# Designing a minibinder against a DUF433 protein

The target was a DUF433 domain-containing protein from the FCB group of bacteria, possibly one domain of a longer chain. Its binding site was mostly helical, with aliphatic, aromatic and charged side chains exposed together.

Target sequence: MNATCDHIQFDEQGIPFIAGTKIKVVEIIVEYLAYAWSPEEIHFQHPNLSLGQIHTALAYYWDNQEKMDAEIKNRIEKIDKLNNKHSNLKLNKKFSFEKTS

Starting binder, 79 residues: QERLSRKTIRAEFYKAMKTLLTIIIEEGQSEGFSEEELEAFAKVAEAAENGDDSAEASLPPESLEKLRRFQRQFIRKFL

In silico complex, binder last:
């Protein structure tokens, strides 16, 4: 099981990342499941990733689907609760989208 | 099971994106996007939550690129 995940590493909180990058596995999963992008479309959007890295992230998801679905849902639920705590945005603070070149 | 996961993740993601955009627009705190752009993104999210990709498909290429930048930052910060 572990040998097929050479492209996956985890941070201190146990969040899976594509090894050697700051790209979370969940980013790839949202692009595949929510945007309905093919692996080739994902590769086009992430030119610094190989198709092997992308397919490994997808395989990791299917091998860990229950846990990952629960974690994604939990994080999304926290966003829904921001709407209920809207007046207390200091905790959420400046949601700043810096321009990049 | 896999098909159910796709529908669930898609709907939940776009619902959360719409929720966050509503908060951002109401607070006026977007430095990287105009209010008009953020409202367009919210319409895309609402349509996509209901399985309708036509709003996204109607975006000019520059606006689509900005939508993808917004979505990437959203995922990285919150998911």
């Amino acid at each position: 099981m572990n040998a097929t995940c050479d492209h996956i590493q985890f941070d201190e909180q146990g969040i899976p990342f594509i090894a050697g990058t700051k790209i979370k596995v969940v980013e790839i999963i949202v692009e595949y499941l929510a945007y309905a992008w093919s692996p080739e479309e994902i590769h086009f959007q992430h030119p610094n990733l190989s198709l092997g890295q992308i397919h490994t992230a997808l395989a990791y998801y299917w091998d860990n689907q229950e846990k990952m679905d629960a974690e994604i849902k939990n994080r999304i639920e926290k966003i829904d609760k921001l709407n209920n705590k809207h007046s207390n945005l200091k905790l959420n603070k400046k949601f700043s989208f810096e321009k990049t070149s | 099971q896999e098909r159910l996961s796709r529908k669930t993740i898609r709907a939940e993601f776009y619902k959360a994106m719409k929720t966050l955009l509503t908060i951002i627009i109401e607070e006026g705190q977007s430095e990287g996007f105009s209010e008009e752009e953020l409202e367009a993104f919210a319409k895309v999210a609402e349509a996509a939550e209901n399985g309708d990709d036509s709003a996204e498909a109607s975006l000019p290429p520059e606006s689509l690129e900005k939508l993808r930048r917004f979505q990437r930052q959203f995922i990285r910060k919150f998911l």

All structures and all changes in binding described here came from computation, not experiment. The binder faced the target with helices 1 and 4 and its C-terminal residue. Each round made substitutions in the running best, initially the starting design, and was compared with it.

## Helix 1 and the aromatic face of helix 4

Round 1 introduced K15R, F70Y and F74E, and predicted binding was weaker. Arg15 formed a salt bridge with the target's Asp80, but the pose shifted, and positions 70 and 74 lost their hold on target Phe97 and Ile79, respectively. Glutamate is a poor partner for isoleucine, so lost hydrophobic contact may have outweighed the new ion pair.

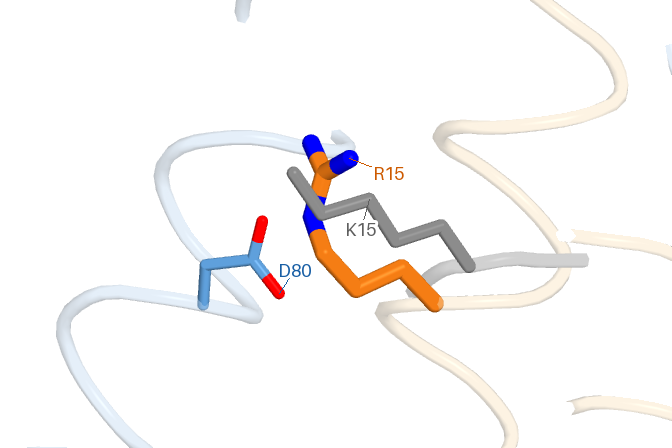
K15R beside target Asp80, with the old side chain gray, the new one orange and target residues blue. In every panel, a dashed line is a polar contact in that particular model; the text goes by what most predictions agree on, which may be fewer bonds.

With E26K and K77A in round 2, the modelled interaction was essentially unchanged. Position 26 stayed clear of the target with either charge. Lys77 had only grazed target Lys94 and Phe95, whereas Ala77 settled against Phe95 and made a backbone hydrogen bond to Lys94, without evident benefit.

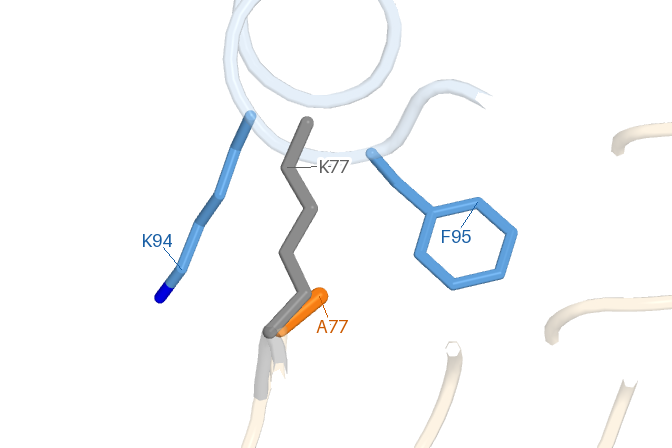
K77A with target Lys94 and Phe95.

Round 3 combined R6M, E27P and F33W, which underperformed in silico. Met6 still lay against target Leu33 but lacked arginine's hydrogen bond to the Tyr32 backbone. Pro27 gave up the hydrogen bond to target His86 and, having no amide hydrogen, may have disturbed helix 1. Loop position 33 remained out of contact.

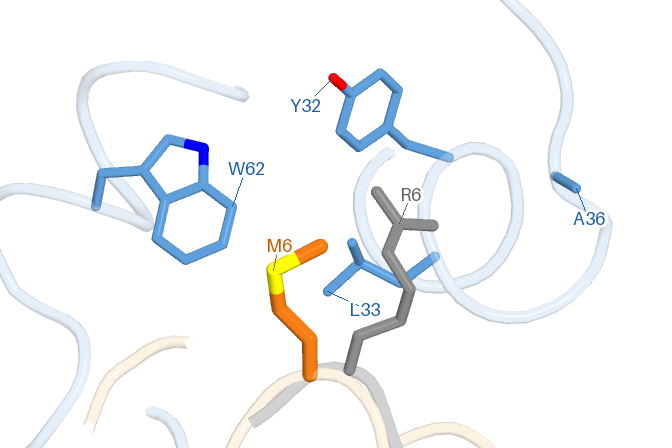
R6M with target Tyr32, Leu33, Ala36 and Trp62.

The round 4 variant, R10Y with F70L and Q71E, was inferior by the score. Tyr10 still touched target Ala34 but no longer bonded to its backbone, and Leu70 did not reach target Phe97. Glu71 preserved glutamine's contact and hydrogen bond with target Tyr35, though it added a charge beside that ring. Any of the three could have been responsible.

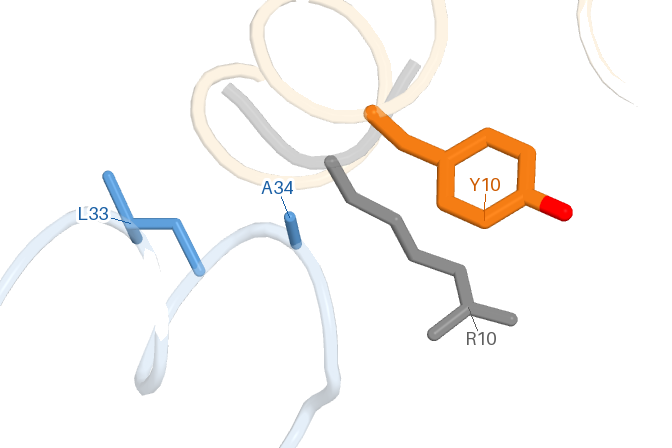
R10Y with target Leu33 and Ala34.

## The binder's loops and the edges of the site

G32I, F33L and L79A, in round 5, left predicted binding about the same. In a shifted pose, binder loop residues Ile32 and Leu33 both reached target Phe97. Terminal Ala79 kept leucine's backbone hydrogen bond to target Arg75, added one to Lys24 and touched target Glu27. Helix 1 lost contacts with target Ile76 and Leu82, perhaps offsetting these gains.

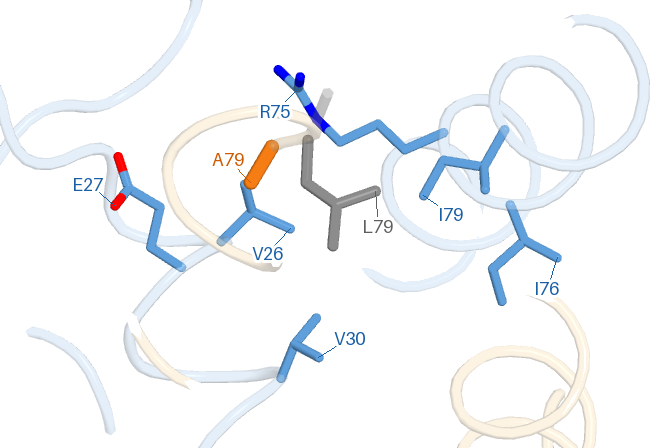
L79A with target Val26, Glu27, Val30, Arg75, Ile76 and Ile79.

Round 6 paired R10K with Q29D and performed on a par with the running best in silico. Lys10 stayed against target Ala34 without arginine's backbone hydrogen bond, while position 29 remained away from the target. That bond therefore seemed dispensable, and its loss alone was unlikely to explain round 4.

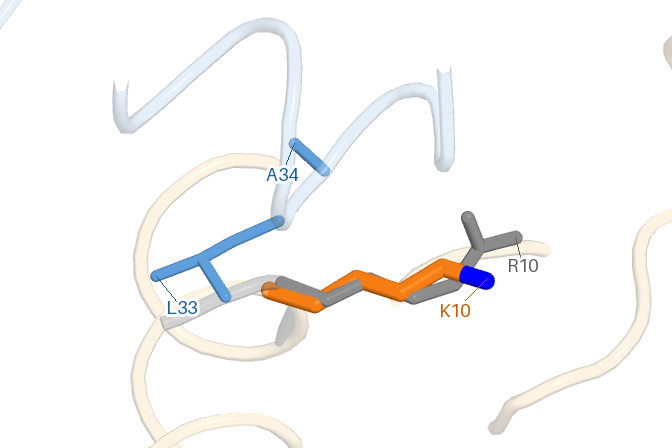
R10K with target Leu33 and Ala34.

In round 7, E31K, R68Y and K77M made little difference to the score. Lys31 lost a faint contact near target Phe97, Tyr68 took arginine's place against target Trp37, and Met77 lay more firmly against target Lys94 and Phe95. As in round 2, closer contact from position 77 brought no apparent reward.

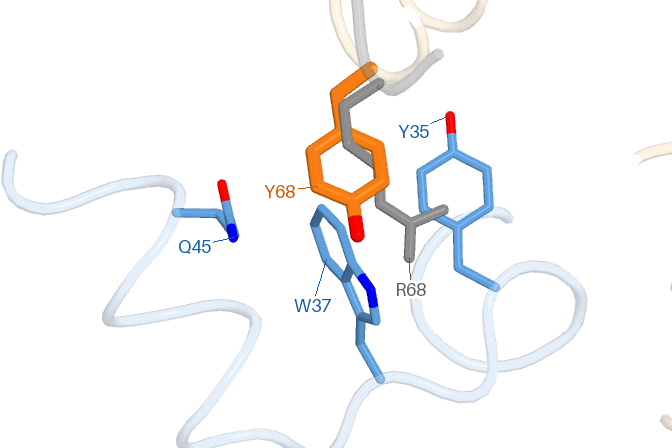
R68Y with target Tyr35, Trp37 and Gln45.

The modelled interaction got weaker with R68Q and F74Y in round 8. Gln68 only brushed target Trp37, and Tyr74 lost phenylalanine's contact with target Ile79. Both polar replacements at position 74 had now lost this contact, suggesting that even a hydroxyl was unwelcome, although neither was tested alone.

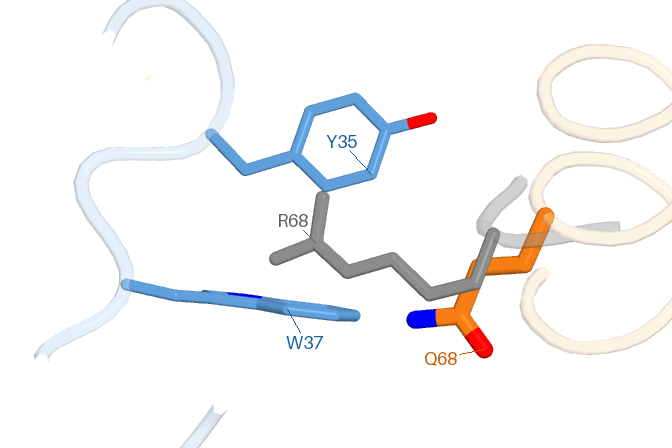
R68Q with target Tyr35 and Trp37.

## The surfaces around target Tyr35 and Ile76

Round 9 brought A16Y, Q29M and Q71S, and predicted binding was far weaker. The binder could not be placed reliably, so its new contacts were unknown. Ala16 had fitted against target Ile76 and Ile79, where a rigid ring might have been too bulky, and serine may have been too short to replace Gln71 against target Tyr35. Gln29 had been outside the interface.

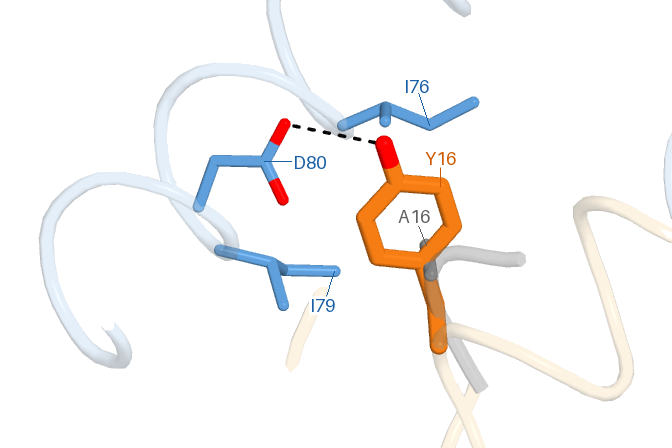
A16Y with target Ile76, Ile79 and Asp80.

Y14F and E27H followed in round 10, with no appreciable change in the modelled interaction. Phe14 kept tyrosine's contact with target Ala34 and also met Tyr35. His27 did not retain the hydrogen bond to target His86, which suggested that the bond mattered little and that round 3 had suffered from something more than its loss.

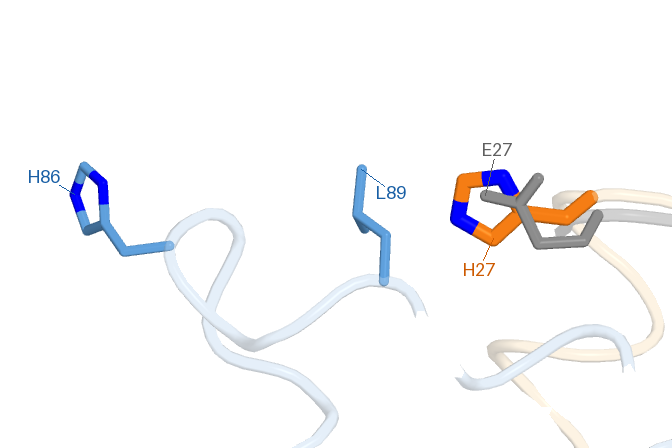
E27H with target His86 and Leu89.

Round 11 tested E2D, Y14A and I24N, a combination about level with the running best by the score. The shorter Asp2 left target Trp62, Ala14 left target Ala34, and position 24 still made no lasting contact. The pose shifted, bringing binder Met17 against target Tyr35 and binder Arg68 into a salt bridge with target Glu41, which may have compensated.

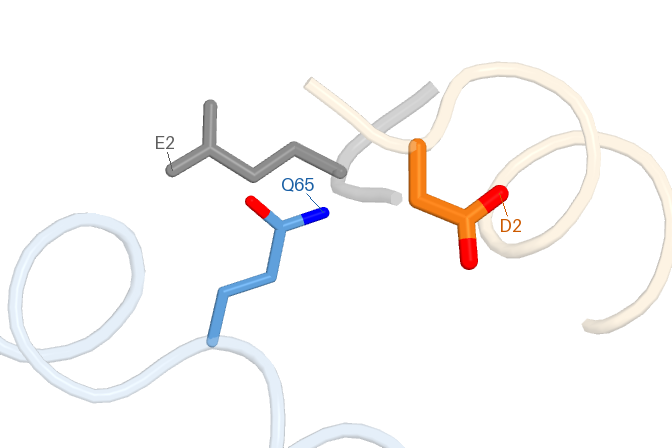
E2D near target Gln65, with the old binder laid onto the new pose.

Predicted binding also held steady with R69K and Q73E in round 12. Lys69 dropped arginine's marginal contact with target Thr100, while Glu73 rested against target Phe97 as glutamine had. This edge of helix 4 appeared tolerant of modest changes.

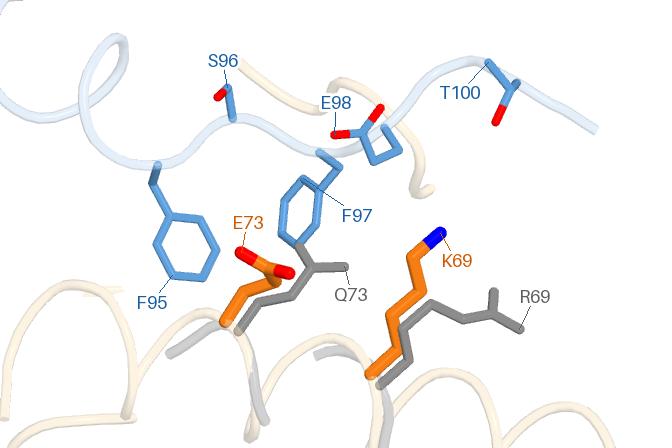
Q73E and R69K with target Phe95, Phe97 and Thr100.

The substitutions of round 13, E2R, T19S and Q71D, underperformed in silico. Each kept its target partner: Arg2 touched Trp62, Ser19 touched Asn83, and Asp71 still bonded to Tyr35. Helix 1 lost some hydrophobic contacts, but similar losses had been tolerated in round 11, so the contacts gave no clear explanation.

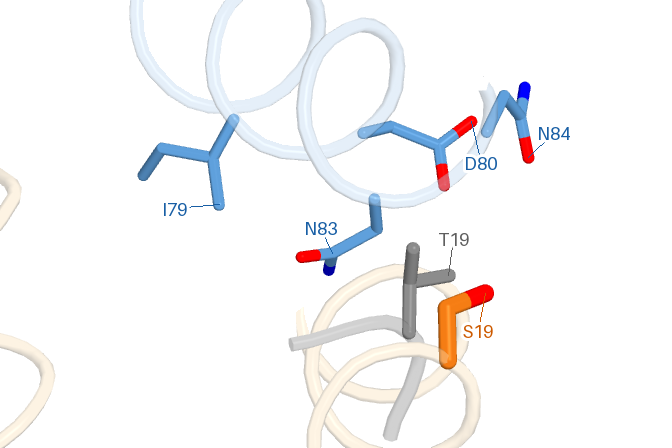
T19S with target Ile79, Asp80, Asn83 and Asn84.

Round 14 introduced S5T, T8I and F13L, and predicted binding was stronger. Phe13 had rested on target Val30, Ala34 and Tyr35; Leu13 kept Val30 and reached Ile76. Thr5 gave up serine's hydrogen bonds to target Tyr61, Gln65 and Asp69, and position 8 remained out of contact. Binder Arg72 also engaged target Gln45 and His46. Leucine may have fitted better between the target's aliphatic side chains, but its effect was not isolated. All three substitutions were carried forward as the new running best.

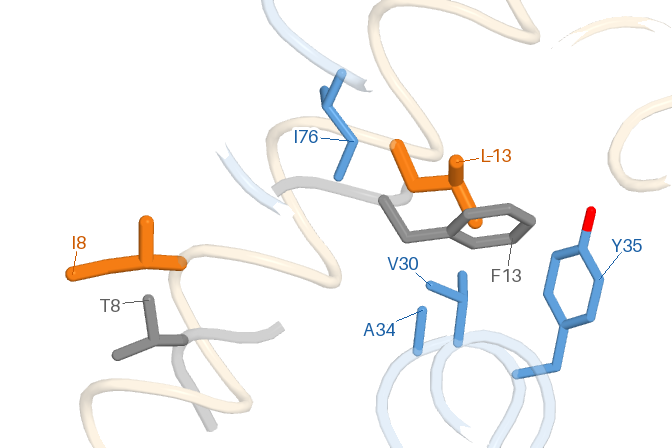
F13L and T8I with target Val30, Ala34, Tyr35 and Ile76.

Against that design, E12D, Q71M and R72K in round 15 were inferior by the score. Asp12 still touched target Ile76, Met71 still touched target Tyr35, and Lys72 kept the hydrogen bond to the target's Gln45 backbone and the contact with His46. Only some packing against Gln45 disappeared, which did little to explain the result.

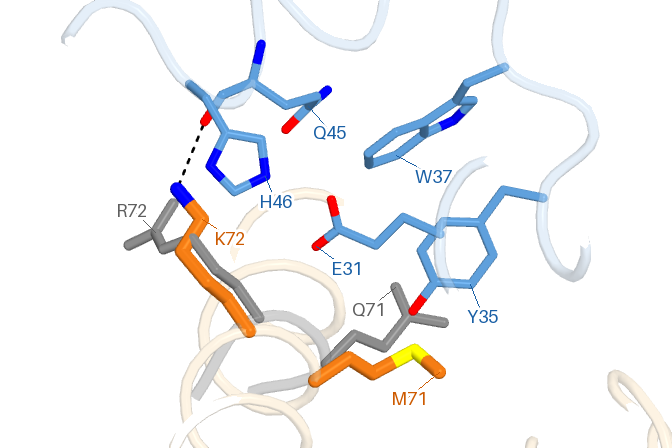
R72K and Q71M with target Tyr35, Trp37, Gln45 and His46.

Round 16 combined K15Y, T22D and Q71P, and the modelled interaction got much weaker, with no dependable placement of the binder. Lys15 and Thr22 had made no lasting target contacts, whereas Gln71 had lain against target Tyr35. A proline disrupting helix 4 at that point was a plausible cause.

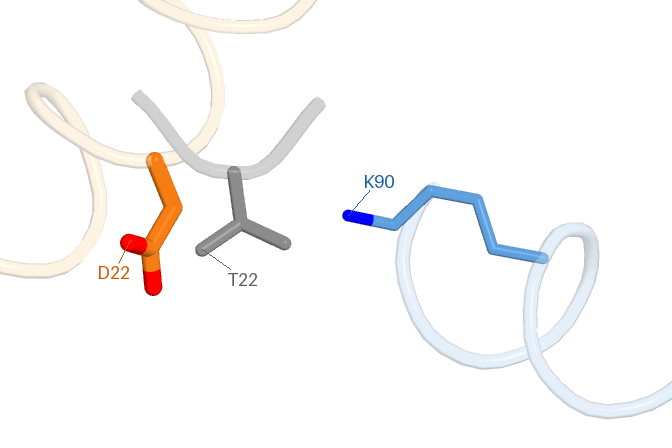
T22D near target Lys90, with the variant laid onto the earlier design's pose.

## The patch around target Ile79

A16M and T19E, in round 17, roughly matched the running best in silico. Met16 kept alanine's contact with target Ile79 and extended to Asp80, so a larger, flexible side chain could apparently be accommodated. Glu19 lost threonine's contact with target Asn83 and brought a negative charge near Asp80, possibly cancelling any gain.

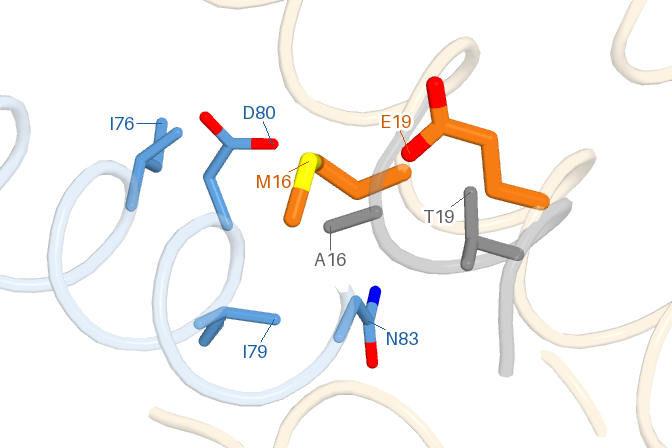
A16M and T19E with target Ile76, Ile79, Asp80 and Asn83.

In round 18, R68N and L79Y left predicted binding much as it was. Asn68 stayed against target Trp37 and also met Gln45. Leu79 had contacted target Val30 and Arg75; Tyr79 additionally reached Val26, Ile72 and Ile79 and made a backbone hydrogen bond to Lys24. The cost of placing a hydroxyl among nonpolar groups, or the accompanying substitution, may have offset this wider contact.

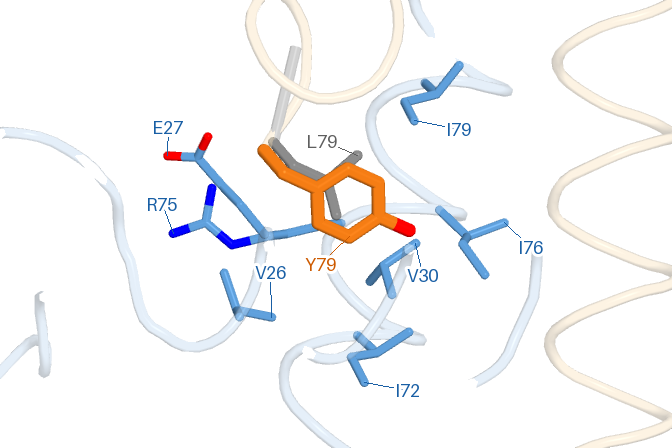
L79Y with target Val26, Glu27, Val30, Ile72, Arg75, Ile76 and Ile79.

Round 19 paired I9V with L79F and outperformed the running best in silico. Val9 kept isoleucine's contact with target Ile72 but lost Leu33. Phe79 reached the same target residues as tyrosine had, plus Ile76, and made backbone hydrogen bonds to Lys24 and Arg75. Binder Arg68 also formed a salt bridge with target Glu41. A ring without a hydroxyl probably suited this hydrophobic pocket, although I9V may have contributed. Both substitutions were kept.

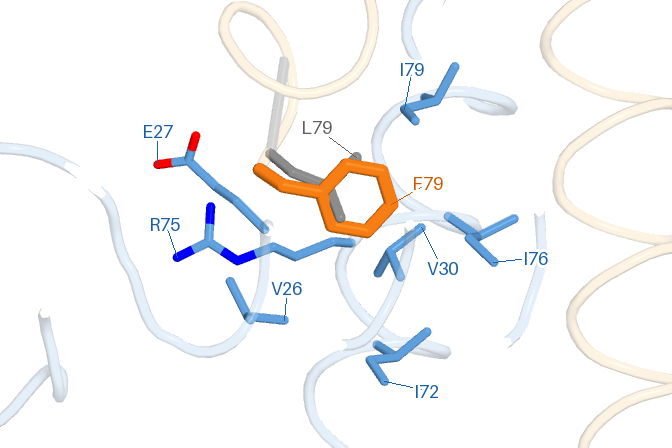
L79F with target Val26, Glu27, Val30, Ile72, Arg75, Ile76 and Ile79.

## What the target wants from a binder

The best design overall carried S5T, T8I, I9V, F13L and L79F. It was far superior to the starting design by the score, and its interface was predicted with confidence.

Final binder sequence: QERLTRKIVRAELYKAMKTLLTIIIEEGQSEGFSEEELEAFAKVAEAAENGDDSAEASLPPESLEKLRRFQRQFIRKFF

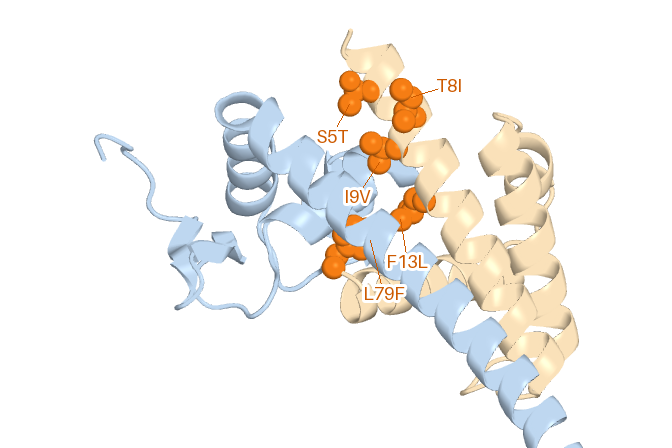
The final complex, with the target pale blue, the binder pale orange and side chains that differ from the start shown as orange spheres.

The predictions favored nonpolar coverage of the target's Val26, Val30, Ile72, Ile76 and Ile79. On the binder, this meant aliphatic side chains at positions 9, 13 and 75 and phenylalanines at 74, 78 and 79. Leu13 and Phe79 were the likeliest sources of improvement, though neither was tested alone. Alanine sufficed at position 16.

Beside that core, the predictions favored keeping binder Gln71 against target Tyr35 and Trp37: every variant that replaced it fared worse, always alongside other substitutions. Binder arginines lined the rim, with Arg68 pairing with target Glu41, Arg72 bonding to Gln45 and Arg76 pairing with target Glu27, although position 68 also tolerated tyrosine and asparagine.

The predictions argued against prolines in the contacting helices, polar groups at binder position 74 and, more tentatively, a bulky ring at position 16. Extra contacts near target Phe95 and Phe97 brought no evident gain, and several peripheral hydrogen bonds appeared expendable. What the predictions favored most was a close hydrophobic fit at the center of the site.